# Refining a helical minibinder against haloacetate dehalogenase

The starting design is a 94-residue, three-helix minibinder set against a haloacetate dehalogenase from the Terrabacteria group. Every structure here, and every gain, loss or tie, comes from computation rather than experiment.

Target sequence: MSMFANFKNLVIQTSEVKINLLKGGKGYPMLLLHGYPQTGVMWHKIAEKLAENFTVIIPDLRGYGDSDKPSGTANHSNYSKRVMAADQIEVMSQLGYEEFYLVGHDRGGRVAHRLSLDYPHKVKKLPLLDIAPTYQMYTTTNQQFASAYYHWFF

Starting design: MSEAEIKKKKAKDQLKALREIADDIKKEKKSKDVDKLADIVFDAIDKAEEALDKAVKSGKSVKQVSRIFNNYLIIIINGLFAMLDYDDDDDDDD

This is the structural model for those sequences.
């Protein structure tokens, strides 16, 4: 249980790989895709606060952490963002979550972007409230992250 | 106190905690660019508090107040991850 007091460790077998994950909190499901390795105190604090309002699913992507690391083919096709996104759809489906919020950062952000493109009906979109001014300020400072998440807000 | 007012108070306690996390990341990173991201996060937190106050004052349900908070929470969390994942080597390129 380490630093995640409200999280449980699970392993889910997809059609291709075993995915190690942490599951915590109560509420509407959220898939949190983050790049390897983030073990800092602040990362744990953020995840714990999310778990106060959401059921948070934090998987290790294939090839990372405690998830399966199948040998790469010569063309690395079994590590494409599309294949990695499909893993997470299978994980969420097996957990009983057919629609969920999606958050992703660093390497996980690229997989999350692919997931939102390939499975738009699975990713719950935010209503367009008064978030445009805050989003604009964010994109001015960190355009790469803002571009990755645009589809999740609009 | 109504359920919506109780939810607002709980949400404001969570926003206070998120502000403290942003402060801690700012102190750890010691970067002018992270400071700018922190200001964006603080602004989003302020707007969330204002939106929650307006929602309760206008008679929104606890479900509506919760949805408003959750929308801002996702924005704030993206900002916190941007601060946390910031590559300090980029400061040397300026």
């Amino acid at each position: 249980m380490s630093m995640f007091a409200n999280f449980k460790n699970l392993v889910i077998q997809t059609s291709e790989v075993k995915i190690n994950l942490l599951k915590g909190g109560k509420g509407y499901p959220m898939l949190l895709l983050h790049g390897y390795p983030q073990t800092g105190v602040m990362w744990h604090k953020i995840a714990e606060k999310l778990a106060e309002n959401f059921t948070v699913i934090i998987p290790d992507l294939r090839g990372y952490g405690d998830s399966d690391k199948p040998s790469g083919t010569a063309n690395h096709s079994n590590y494409s963002k599309r294949v990695m996104a499909a893993d997470q759809i299978e994980v969420m489906s097996q957990l009983g979550y057919e629609e969920f919020y999606l958050v992703g950062h660093d390497r996980g952000g690229r997989v999350a972007h692919r997931l939102s493109l390939d499975y738009p009906h699975k990713v719950k979109k935010l209503p367009l409230l008064d978030i445009a001014p805050t989003y604009q300020m964010y994109t001015t400072t960190n355009q790469q992250f803002a571009s990755a998440y645009y589809h999740w807000f609009f | 106190m109504s359920e919506a007012e109780i939810k607002k108070k709980k949400a404001k306690d969570q926003l206070k905690a998120l502000r403290e996390i942003a402060d801690d990341i700012k102190k750890e990173k010691k970067s002018k660019d992270v400071d700018k991201l922190a200001d964006i996060v603080f602004d989003a937190i302020d707007k969330a508090e204002e939106a929650l106050d307006k929602a309760v004052k206008s008679g929104k349900s606890v479900k509506q107040v919760s949805r408003i908070f959750n929308n801002y929470l996702i924005i704030i969390i993206n900002g916190l991850f941007a601060m946390l994942d910031y590559d300090d080597d980029d400061d040397d390129d300026d």

The binder's first helix runs along the target's M42, K45, I46 and K49, and its second reaches Y138 and N142. The third covers a largely hydrophobic surface that includes the target's L32, W43, L50, F54 and V103. Each variant is built on and compared with the current lead, initially this design. Changes always refer to binder residues.

## 1. I77L + L84E

This pair is predicted to be very harmful, and no reliable complex emerges. In the lead's third helix, I77 rests against the target's I46 and L50, and L84 against M42 and W43. Placing a charge on that greasy surface is the likelier problem.

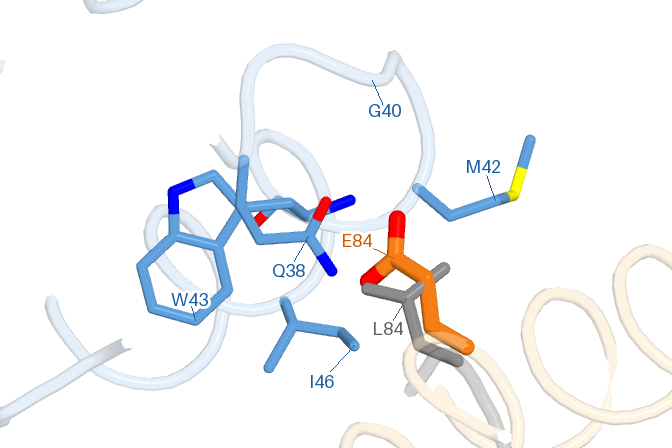
L84E, overlaid on the lead's pose near target M42, W43 and I46, with the old side chain gray, the new one orange and target residues blue. Throughout, dashed lines are the polar contacts of just the one model drawn; the text counts only contacts that most of the models share.

## 2. I74A + F81S

Predicted affinity falls sharply, leaving the binder's placement uncertain. I74 normally meets the target's M30, F54, Y101 and L126, while F81 nestles among L32, W43, I46, V103 and H105. Shrinking both probably strips away much of the buried hydrophobic surface.

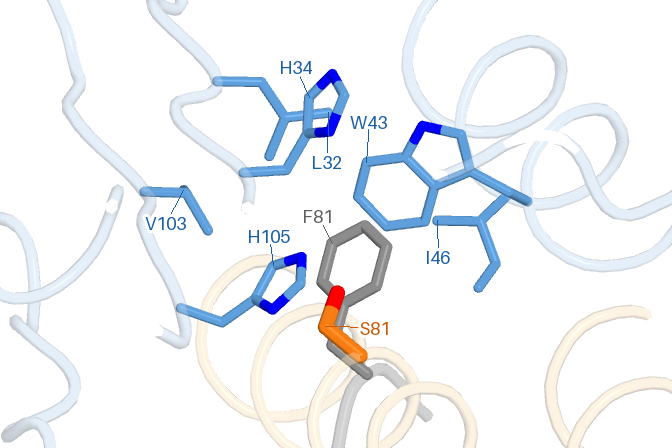
F81S among target L32, W43, I46, V103 and H105.

## 3. L18V + A44V + K47E + F81E

The variant is a far poorer predicted binder, with no dependable bound structure. L18 lies along the target's K49, whereas A44 and K47 have no lasting contacts. Suspicion falls mainly on F81E, since a carboxylate is costly to bury among nonpolar side chains.

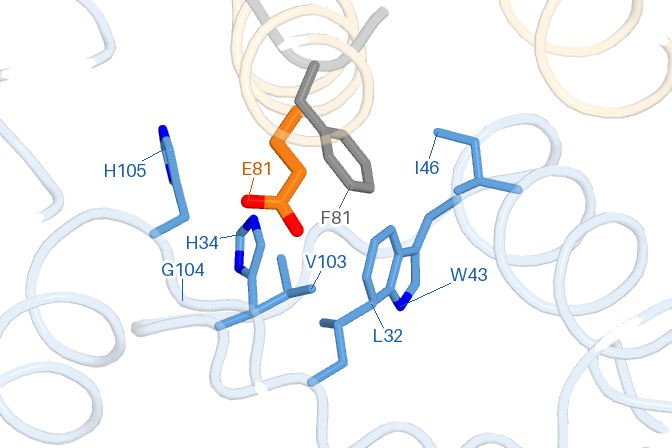
F81E near target L32, W43, V103 and H105.

## 4. Q14A + I21L + L73Y + L84M

These changes are predicted to weaken binding greatly, and the model finds no convincing arrangement. Alanine cannot make Q14's hydrogen bonds to the target's E52 and N53. The rest reshape contacts at K45 and I46 (binder I21), N53 and F54 (L73), and M42 and W43 (L84). No single culprit can be identified.

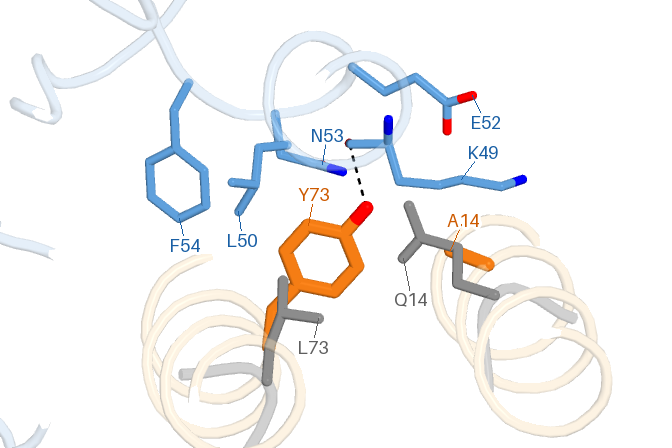
L73Y and Q14A beside target E52, N53 and F54.

## 5. D33M + Q64E + S66N + N71E

The modelled interaction gets stronger, making this the current lead. M33, in the second helix, reaches the target's F145, where aspartate had no stable partner. Position 71 moves from L126 and L129 to P127, N66 grazes N53, and E64 stays clear of the target.

The binder also resettles: K36 meets the target's Y138, D39 hydrogen-bonds to it, and L37 reaches W152. Better coverage of these aromatics may explain the gain.

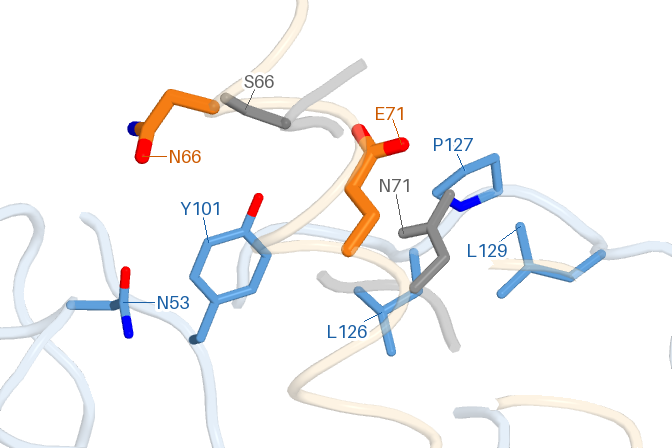
N71E and S66N with target N53, L126, P127 and L129.

## 6. I40L + I74V + I77A + G79Y

Predicted affinity rises, and all four changes carry forward. G79 only brushed the target's W152, but tyrosine engages Y138, F145 and Y149. V74 gives up M30 while keeping its other partners, and A77 trades I46 for V103, retaining L50. L40 keeps Y138 but swaps its other aromatic neighbours for T134 and M137.

Binder M33 gains T141, although the recent K36, L37 and D39 contacts disappear. Smaller side chains at 74 and 77 may let the third helix seat more closely.

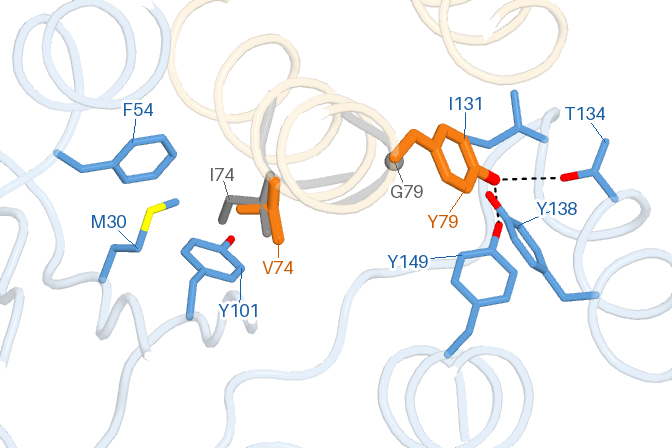
I74V and G79Y with target F54, Y101, Y138 and Y149.

## 7. E71L + A77W + Y79I + D94L

This set is predicted to be severely harmful, yielding no trustworthy complex. Tryptophan probably overfills the space alanine occupies against the target's L50 and V103. Y79I also removes a ring from the aromatic cluster, and E71L removes a charge beside L126 and P127. Terminal D94 has no regular partner.

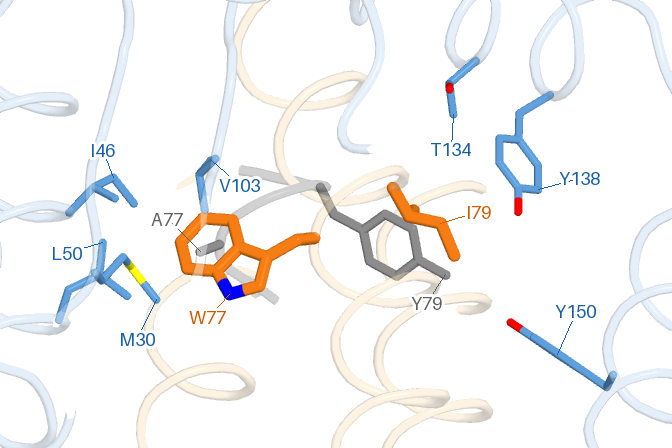
Y79I and A77W near target L50, V103 and Y138.

## 8. K36A + L37A + A44S + D94G

The changes are predicted to be harmless but no improvement, so the lead stays. Position 36 skims the target's T141 either way, position 37 moves from Y138 to F145, and binder L40 also picks up F145. S44 just reaches T134, and G94 remains free. This edge of the second helix appears tolerant.

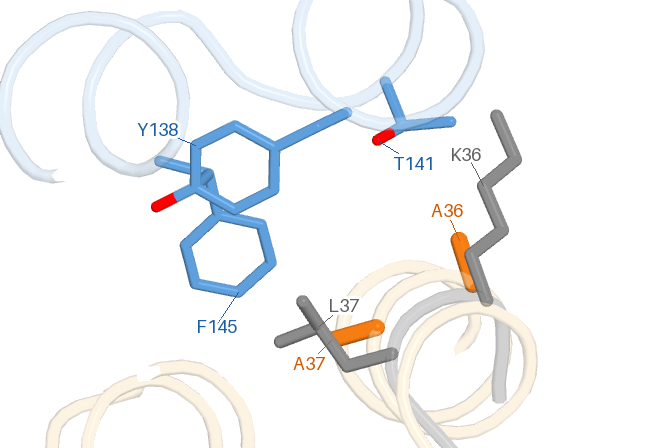
L37A and K36A beside target Y138, T141 and F145.

## 9. Q14V + F69T

This is a better predicted binder and becomes the current lead. V14 replaces hydrogen bonds to the target's E52 and N53 with simple contact against E52. T69 only grazes N53, where phenylalanine rested, and binder L40 loses M137. The contacts do not explain the gain, but they suggest those hydrogen bonds are dispensable.

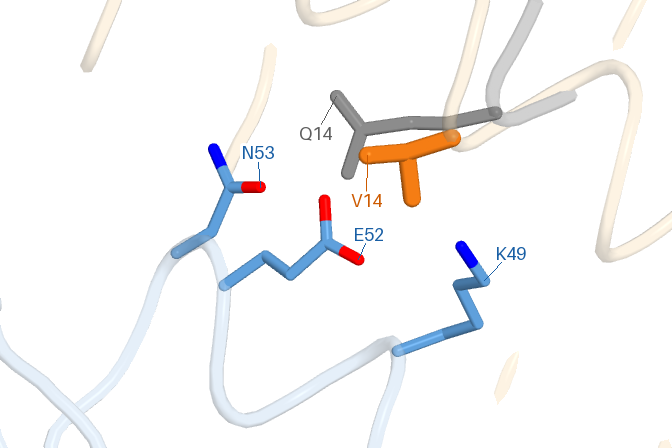
Q14V near target K49, E52 and N53.

## 10. I25A + K36G + K47E + F81P

Predicted affinity drops steeply, and no bound position is reliable. Proline removes F81's deeply seated ring and is likely to distort the third helix. I25A also trims a side chain touching the target's M42, while K36 and K47 have only marginal contacts to lose.

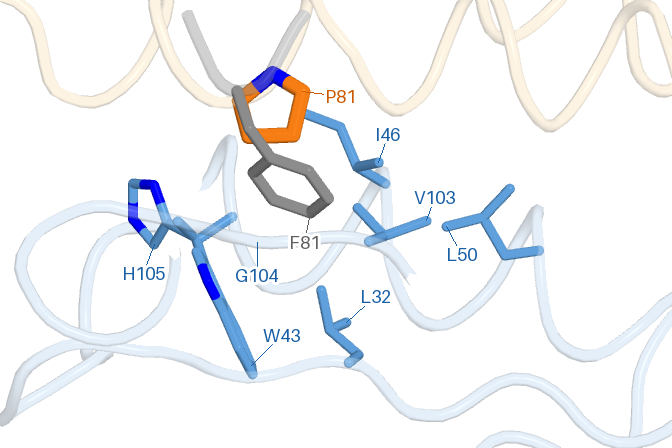
F81P, overlaid on the lead's pose among target L32, W43, V103 and H105.

## 11. R67L + D85F

The pair is predicted to weaken binding drastically, with no credible complex. R67 has no persistent target contact, but D85 hydrogen-bonds to the target's H105 and the backbone of D106. Phenylalanine can make neither bond and adds bulk, making it the likelier cause.

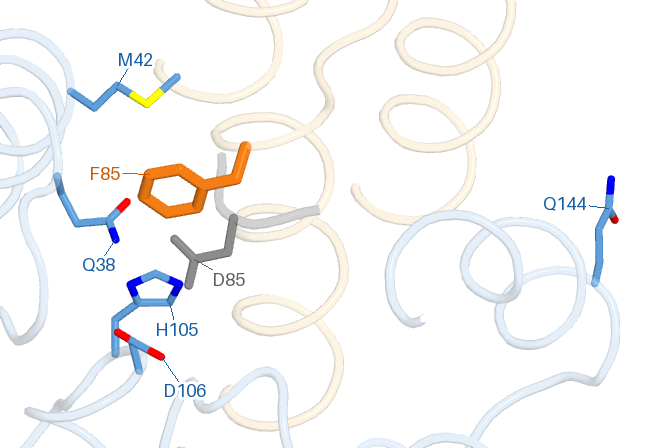
D85F beside target H105 and D106.

## 12. I21L + A77G + L80E + D85N

The modelled interaction gets much weaker, and its geometry is uncertain. L80E brings a charge against the target's hydrophobic I46, which binder I21 also touches. A77G removes the methyl facing L50 and V103, and D85N neutralizes the partner of H105. Any of these could contribute.

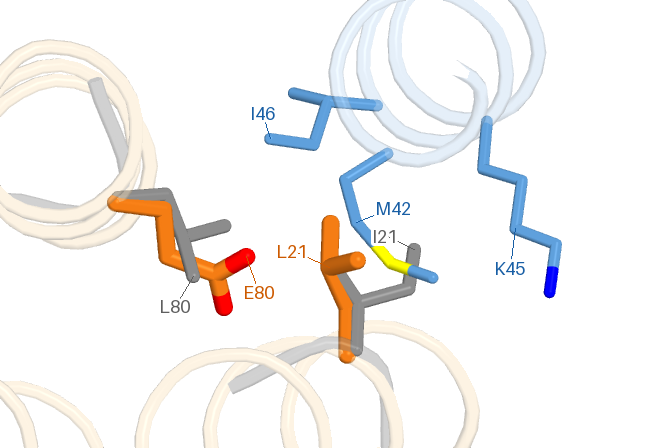
I21L and L80E, overlaid on the lead's pose by target M42, K45 and I46.

## 13. A77G + D85N

On their own, these two are still predicted to be very harmful. The binder moves, and G77 loses the target's V103 and scarcely reaches L50. N85 still touches H105 but forfeits the hydrogen bonds to it and D106. Asparagine may be a poor substitute for the charged acceptor, and glycine may loosen the helix.

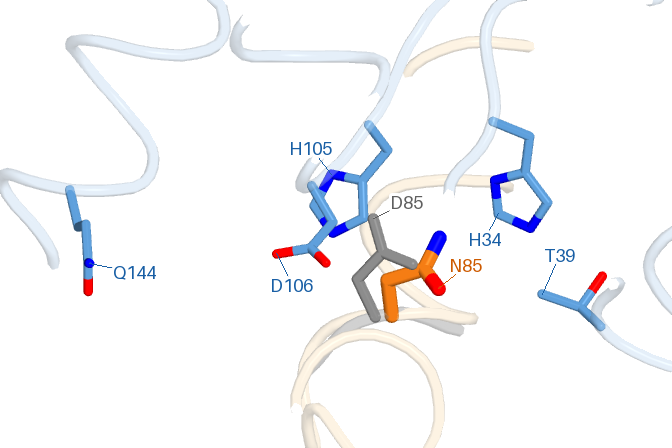
D85N near target H34, H105 and D106.

## 14. L18R + Y72L

Predicted affinity falls a long way despite new contacts. R18 stays against the target's K49 and adds a hydrogen bond to its backbone, while L72 reaches L128, where tyrosine had no firm contact. However, the binder slides, parting V14 from E52 and A17 from K49. The additions seem to cost the first helix its seating.

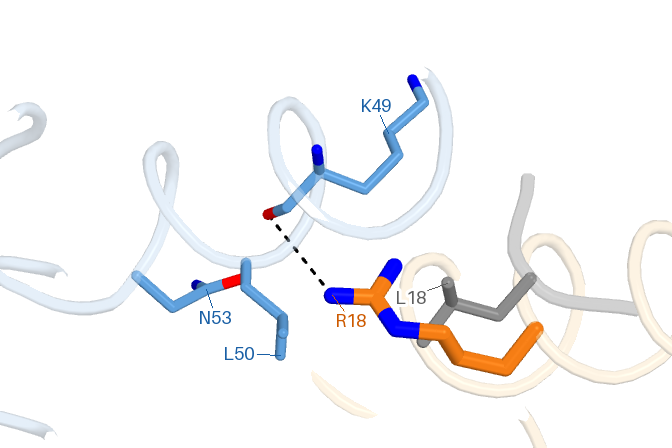
L18R beside target K49, L50 and N53.

## 15. L40I + V74I

Restoring both original isoleucines gives a poorer predicted binder. Position 40 still meets the target's Y138, and position 74 keeps F54, Y101 and L126, but binder A77 loses V103. The extra carbon at 74 may prop the third helix away from the target, though position 40 could also matter.

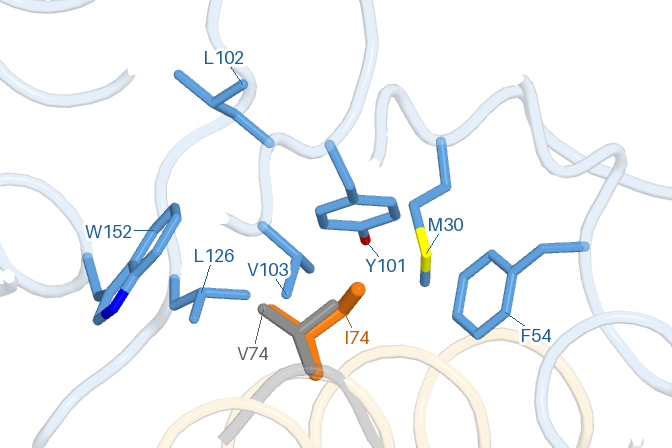
V74I among target F54, Y101, V103 and L126.

## 16. A17G + K36L + K47I + L84M

These changes are predicted to weaken binding markedly. G17 loses most of alanine's contact with the target's K49, L36 still only skims Y138, and I47 gains I131 in place of a faint contact with D130. M84 keeps M42, W43 and I46, but neighbouring binder D85 sits less snugly against D106. Such modest differences do not readily explain so large a loss.

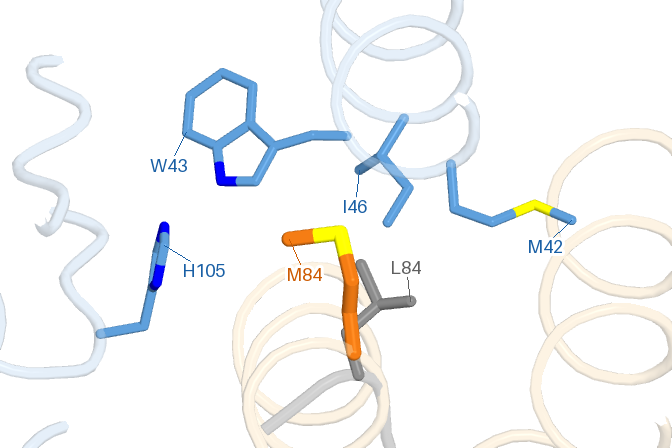
L84M against target M42, W43 and I46.

## 17. E71L + N78D + Y79F + Y86R

The modelled interaction gets weaker. D78 adds the target's V103 and a hydrogen bond to its existing neighbour W152. F79 engages F145, Y149 and W152, whereas Y79 in this lead only brushes I131. Previously unengaged position 86 grazes N142 and Q144.

Yet the binder is displaced: position 71 loses Y101, V14 loses E52, and A77 loses V103. Burying a charge near V103 may offset the new contacts.

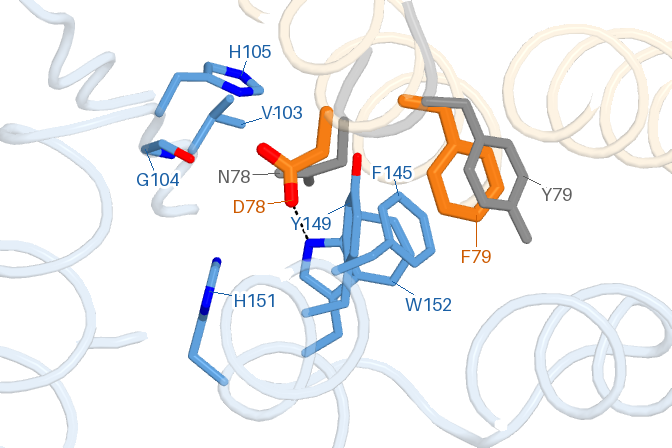
N78D and Y79F near target V103, F145, Y149 and W152.

## The resulting design

Variant 9 is the best overall, a far better predicted binder than the start, with a confidently modelled interface. It carries Q14V + D33M + I40L + Q64E + S66N + F69T + N71E + I74V + I77A + G79Y.

Final design: MSEAEIKKKKAKDVLKALREIADDIKKEKKSKMVDKLADLVFDAIDKAEEALDKAVKSGKSVKEVNRITNEYLVIIANYLFAMLDYDDDDDDDD

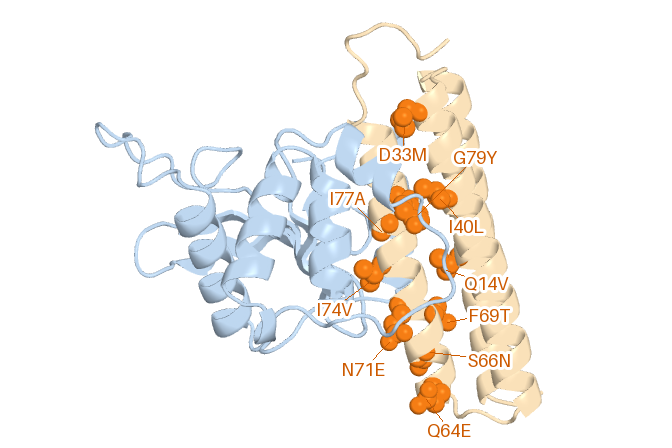
The final complex, with the target pale blue, the binder pale orange and the changed side chains as orange spheres.

## What this target wants

The predictions favor a closely seated third helix, although changes came in groups and individual roles remain inferences. Keep a large aromatic at binder position 81 for the pocket around the target's L32, W43 and V103, flanked by leucines at 80 and 84. Keep aspartate at 85 for H105 and the D106 backbone. Compact nonpolar residues suit 74 and 77, with valine facing F54 and Y101, and alanine facing L50 and V103.

Around this core, the models favor binder V14, A17, L18, I21 and I25 along the target helix bearing M42 and K49, L40 against Y138, and E71 beside P127. Positions 36, 37, 44 and 94 appear more forgiving.

Avoid charges at 80, 81 and 84, bulk at 77, and glycine or proline in the contacting helices. Extra contacts are not expected to help when they displace the binder from those it already makes.